# Nanobody variants against a bacterial glutaredoxin

Target glutaredoxin: MTDDSQARIAQLVKENEVLLFMKGTPLFPQCGFSSKAISILDHLGVDYGTVDVLQDQGIRQGIKQFSDWPTIPQLYVKGEFVGGSDIMMEMYEAGELHTLFAKGAAA

Starting nanobody: EVQLVESGGGLVQPGRSLTLSCAASGFTVSLWAMGWYRQAPGKQRELVAAIRGGRFWYADSVKGRFTISRDNAKNSIYLQMNSLRPEDTALYYCAAANSLNVTRVYWGQGTQVTVSS

Predicted structure:
Amino acid sequence: MTDDSQARIAQLVKENEVLLFMKGTPLFPQCGFSSKAISILDHLGVDYGTVDVLQDQGIRQGIKQFSDWPTIPQLYVKGEFVGGSDIMMEMYEAGELHTLFAKGAAA
Amino acid sequence: EVQLVESGGGLVQPGRSLTLSCAASGFTVSLWAMGWYRQAPGKQRELVAAIRGGRFWYADSVKGRFTISRDNAKNSIYLQMNSLRPEDTALYYCAAANSLNVTRVYWGQGTQVTVSS
């Protein structure tokens, strides 16, 4: 059975400048790591979209293959994989996430 | 166009109650996740309460004191805030999240709640 998850994920990350694959949704996060990632993005005030991997098992498994990263959440900016919640926190504390989003907004 | 307009904030004494309202347009409130966030000066914005369908969520800090509700006829949500404390002082935002393949959060401008003697 052919699974088109890689193409679907590629389209999602291309079509959405800031995209977070997470467990649950921003108003109903289902995992502490996903909740932390949302808190960081909300504090920065960026426009972002989310995909709830619990509602789509093809995406859930496919996103790990797509990024070669074993865990959820996963943040993508301008189609590029940035990291999960720990990397997001490190970049946030270093001011690197703010810089990343500001450079993207200049386009 | 999605719009969220909060009202009902103000200055109240500790122990008193306030009801916040959020009028929505551009979508049907019963079909989306809706919620209230708050942000105190110098703090991160935090989710206080959320509603989606028949499901509710509350932050531990407000459980038993705050109640979120929805009025589909007025396309609005409310936050009943009882037993208010000084630490509830914040700018309160209405938020809405769609249910499409990609969920996006829409925000109102906020309504200020100040709890002080």

The site combined the target's P26–L27–F28 loop, a strand running from G49 to V51, and helix residues D42 and H43. The nanobody surrounded target L27 and F28 with CDR and framework side chains, laid CDR3 along the strand, and met the helix with its framework. Residues are numbered sequentially along each chain, without an antibody numbering scheme.

All structures and outcomes were computed, not measured: shifts in binding reflect how a structure prediction model scored each variant's interface. Each candidate was compared with the baseline, the best design up to that point.

## CDR3 along the target's loop and strand

V105L, in CDR3, was predicted to bind more tightly. Valine had rested against target P26 alone, whereas leucine reached both P26 and L27, probably because its extra carbon extended the nonpolar contact along the loop. This candidate became the baseline.

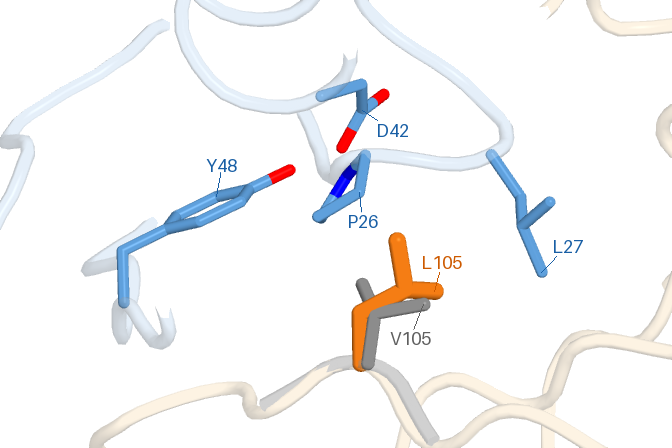
V105L beside target P26, L27, D42 and Y48, with the old side chain in gray, the new one in orange and target residues in blue. The close-ups each come from a single predicted structure, whose polar contacts are dashed; the text goes by what most predictions agree on, which may be fewer bonds.

N101D was inferior by the score and was dropped. The CDR3 asparagine had only grazed target T50 and V51, and with aspartate the model could not place the nanobody confidently. The two side chains are similar in size, so the added negative charge was the likely difficulty.

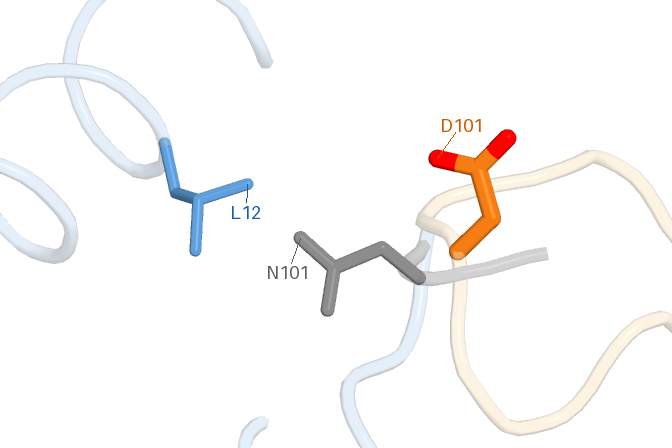
N101D shown with target L12.

V102K was predicted to bind far more weakly. Valine had sat against target G49, and the lysine candidate had no reliable pose. Glycine leaves a strand's backbone exposed, and that flat surface may suit a compact nonpolar group better than a long, charged one.

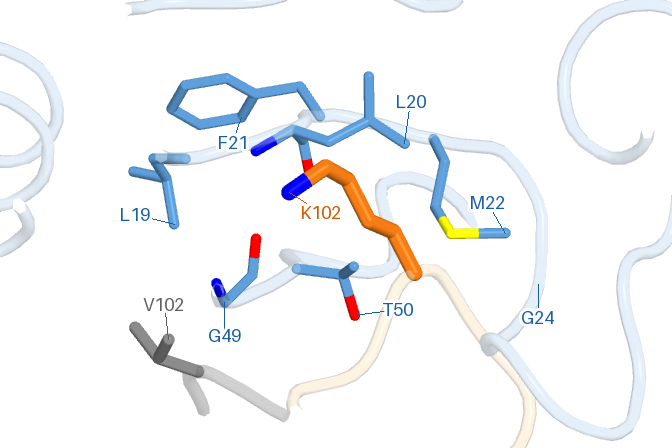
V102K laid onto the earlier design's pose, with target residues including L19, G49 and T50.

## CDR2 and CDR3 around target P26 to F28

I51R, in CDR2, left predicted binding about the same and was not kept. Isoleucine and arginine each made only marginal contact with target F28, which may explain why so different a side chain mattered little in this comparison.

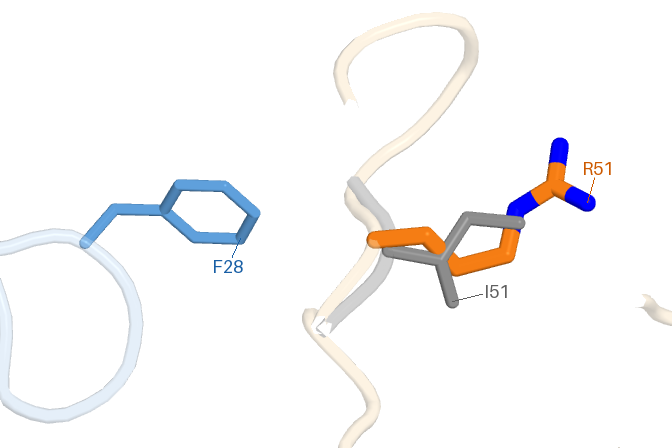
I51R shown with target F28.

T103F produced a much poorer predicted binder. The CDR3 threonine had leaned on target P26 while its backbone hydrogen-bonded to the backbone of target T50. With phenylalanine, the binding mode became uncertain. A backbone bond does not require threonine, but it does require close approach, which a bulky ring could have prevented.

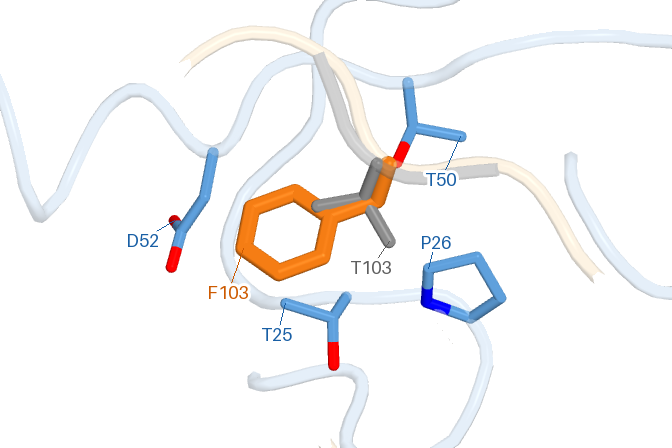
T103F among target T25, P26, T50 and D52.

A50S, in CDR2, was predicted to be harmless but offered no gain, so alanine stayed. Alanine had contacted target F28, while serine touched both L27 and F28 and hydrogen-bonded to the L27 backbone. The new bond may only have repaid the cost of taking a hydroxyl out of water.

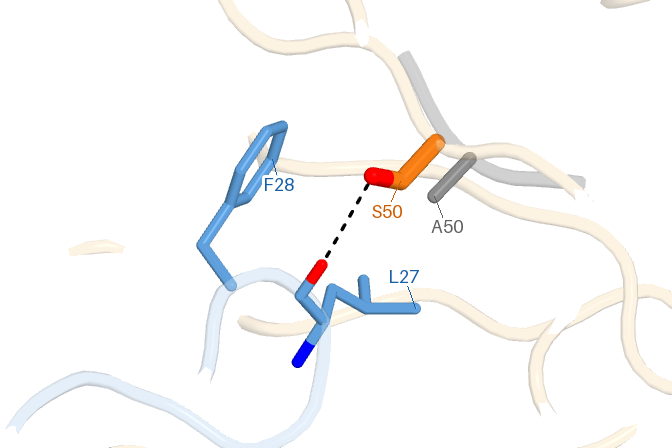
A50S beside target L27 and F28.

At the same position, A50E was expected to hurt binding severely. Alanine's contact with target F28 gave way to a complex the model could not settle. Taken with the serine result, this suggested room for a small side chain but little tolerance for a longer, charged one beside the hydrophobic loop.

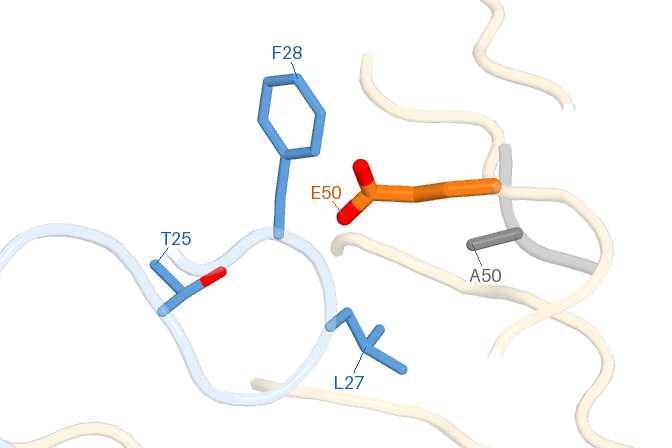
A50E with target T25, L27 and F28.

Back in CDR3, V102M was far inferior by the score. Valine had lain against target G49, but methionine yielded no dependable arrangement. Because methionine is uncharged, charge alone could not account for both this result and the lysine one. Greater length or the loss of valine's branched shape seemed a more likely shared cause.

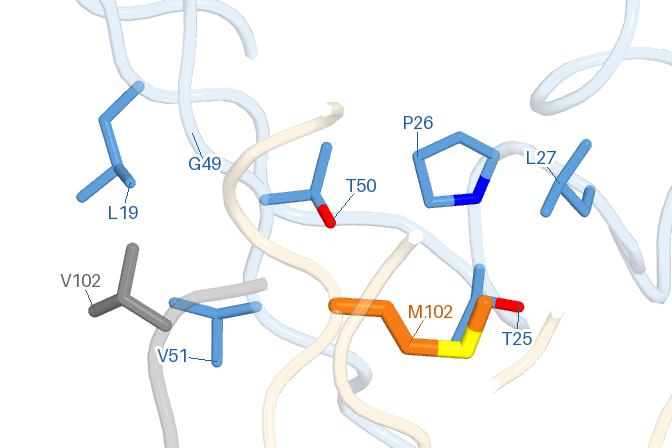
V102M superimposed on the earlier design's pose, with target residues including L19, P26, G49 and T50.

L105F was predicted to be very harmful. Leucine had covered target P26 and L27, and phenylalanine left the docking in doubt. With valine also scoring below leucine, the position appeared to prefer an intermediate size, long enough to reach the loop without the width of a rigid ring.

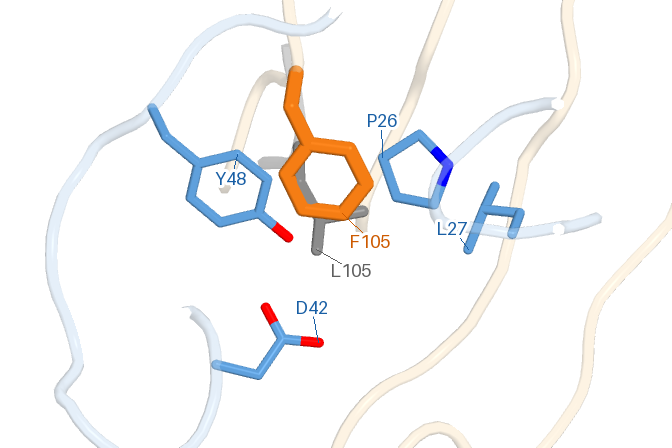
L105F near target P26, L27, D42 and Y48.

## The rim near target F28 and T25

R55I, in CDR2, gave a better predicted binder. In the baseline, arginine had only brushed target F28 and Q30, whereas isoleucine packed against F28. A branched hydrocarbon was plausibly a better partner for the phenyl ring than a flexible, charged chain. The change was carried forward alongside V105L.

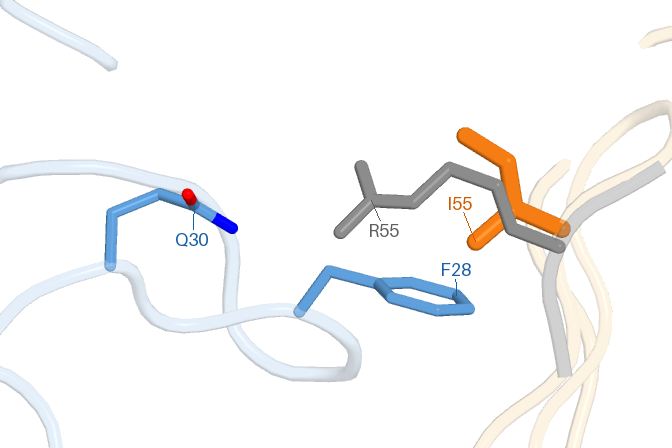
R55I beside target F28 and Q30.

S99L scored about level with the new baseline and was not adopted. The CDR3 serine had made no consistent contact with the target. Leucine lightly touched target T25, while nanobody A97 lost its contact with target L27, so a small gain and a small loss may have cancelled.

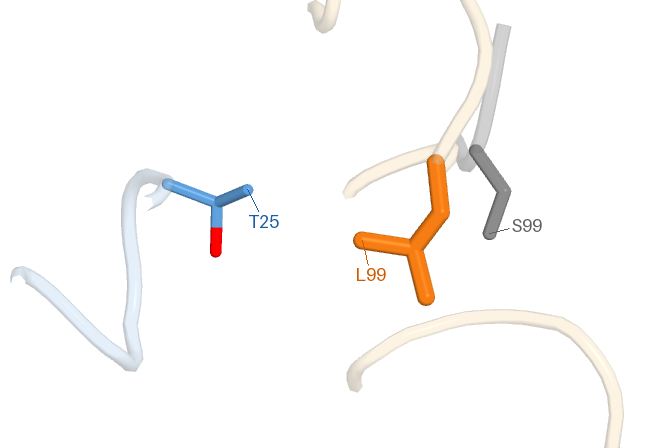
S99L shown with target T25.

## CDR3 over target G49

V102Y was predicted to bind much more weakly. In this baseline, valine had nestled against target N16, L19 and G49, and the tyrosine candidate could not be positioned with confidence. Charged, flexible nonpolar and aromatic replacements had now all fared badly. Each was larger than valine, which pointed to limited space.

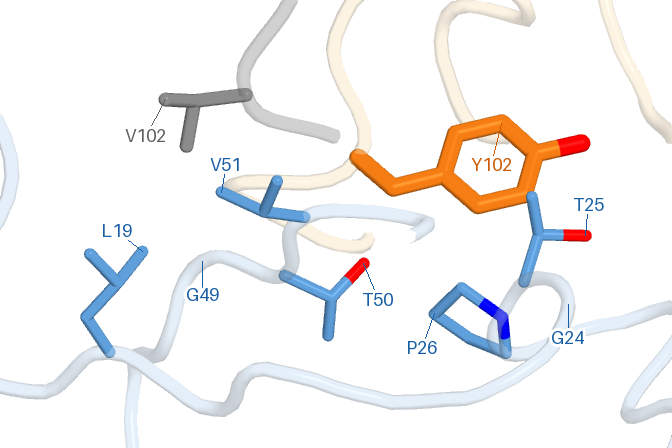
V102Y overlaid on the earlier design's pose, with target residues including L19, G49, T50 and V51.

R104P was expected to hurt greatly. Arginine had formed a hydrogen bond with target N16 and a salt bridge with D47, and had lain across G49. No trustworthy pose emerged with proline, whose side chain can supply neither polar interaction. Its ring might also have distorted the backbone next to nanobody T103.

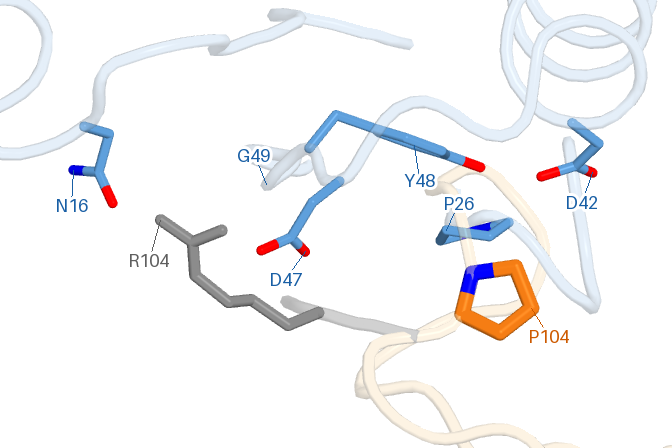
R104P placed on the earlier design's pose, with target residues including N16, D47, Y48 and G49.

## Positions facing target F28 and V51

I51R, tried again on the baseline that now carried R55I, was inferior by the score. Both side chains again made only glancing contact with target F28, so the contacts did not explain the drop. A change that had been neutral in one background was unfavorable in another.

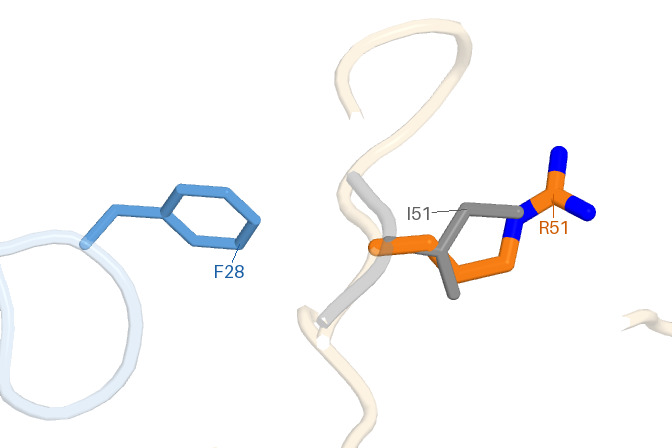
I51R alongside target F28.

N101Y was predicted to bind far more tightly. Asparagine had skimmed target L12, T50 and V51. Tyrosine packed against target L12, V51 and D56 and also hydrogen-bonded to D56. Its ring probably covered nonpolar surface that asparagine could hardly reach, while its hydroxyl suited the acidic residue. That nearby acid might also explain why aspartate had scored poorly here. N101Y joined the baseline.

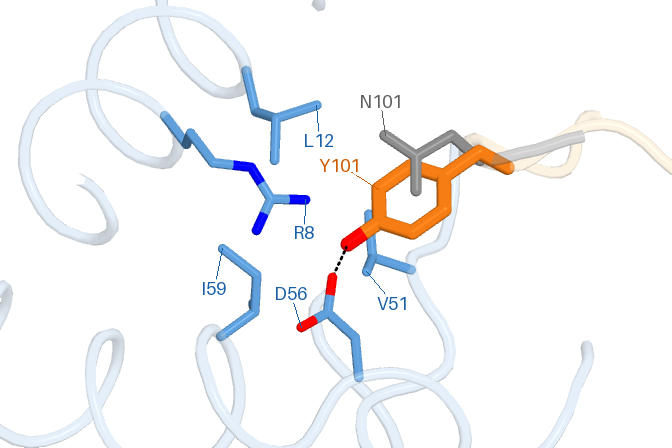
N101Y among target R8, L12, V51, D56 and I59.

## Positions facing target L27 and D47

G35S, in CDR1, made a far poorer predicted binder. Glycine had scarcely met target L27. Serine did pack against it, but nanobody framework residue L47 lost its own contact with that leucine. The room left by glycine may have let the target side chain seat properly, so that even a small polar addition disturbed the fit.

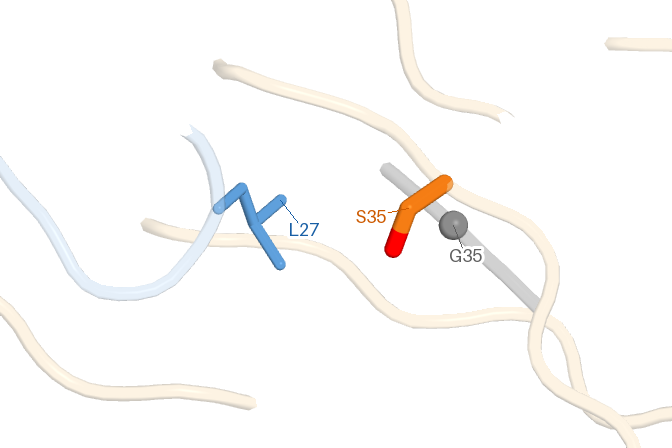
G35S beside target L27.

R104T, in CDR3, was predicted to be strongly harmful. Arginine had again bonded to target N16, paired with D47 and rested on G49, whereas threonine left the complex without a convincing pose. Threonine lacks proline's backbone constraint, so the two results together suggested that arginine's reach and positive charge mattered.

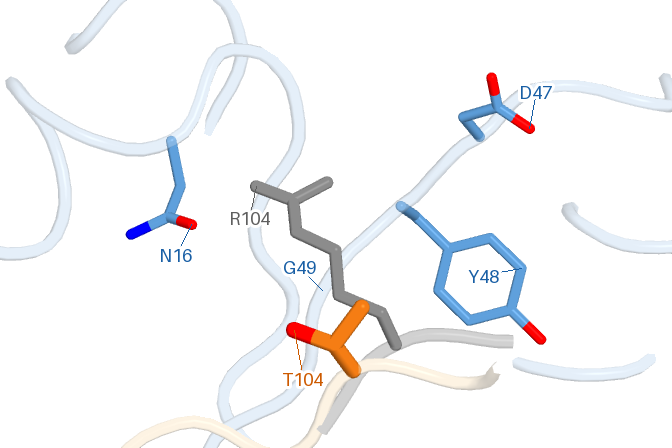
R104T with target N16, D47, Y48 and G49.

## The interface as a whole

The best design carried V105L, R55I and N101Y. It was predicted to bind far more tightly than the starting nanobody, and its interface was modelled with confidence.

Its sequence: EVQLVESGGGLVQPGRSLTLSCAASGFTVSLWAMGWYRQAPGKQRELVAAIRGGIFWYADSVKGRFTISRDNAKNSIYLQMNSLRPEDTALYYCAAANSLYVTRLYWGQGTQVTVSS

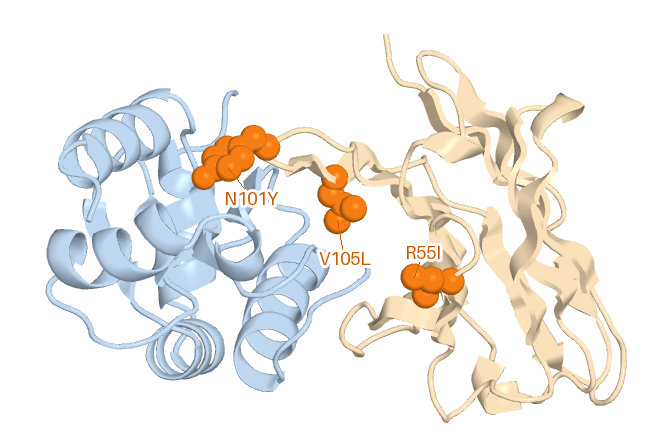
The whole final complex, with the target in pale blue, the nanobody in pale orange and the side chains changed by R55I, N101Y and V105L as orange spheres.

The predictions favored a close, largely nonpolar fit around the target's P26–L27–F28 loop. Nanobody A33, Y37, L47, A97 and L105 enclosed target L27, while nanobody A33, A50 and R52 met target F28. Glycine was preferred at nanobody position 35, a small residue such as alanine or serine at 50, and leucine at 105. Isoleucine scored above arginine at 55, although its packing against target F28 was not among the final model's main contacts. At the helix, framework Y37 and W107 engaged target D42, and framework Q44 met target H43.

Along the strand, the predictions favored a CDR3 with tyrosine at 101 to span target L12, V51 and D56, and a compact valine at 102 over target G49. They also favored threonine at 103, where the backbone paired with target T50, and arginine at 104 to reach target N16 and D47. The nanobody changes they argued against were extra bulk at 35, 102 or 103, a phenyl ring at 105, acidic residues at 50 or 101, arginine at 51 alongside I55, and loss of the long, basic side chain at 104.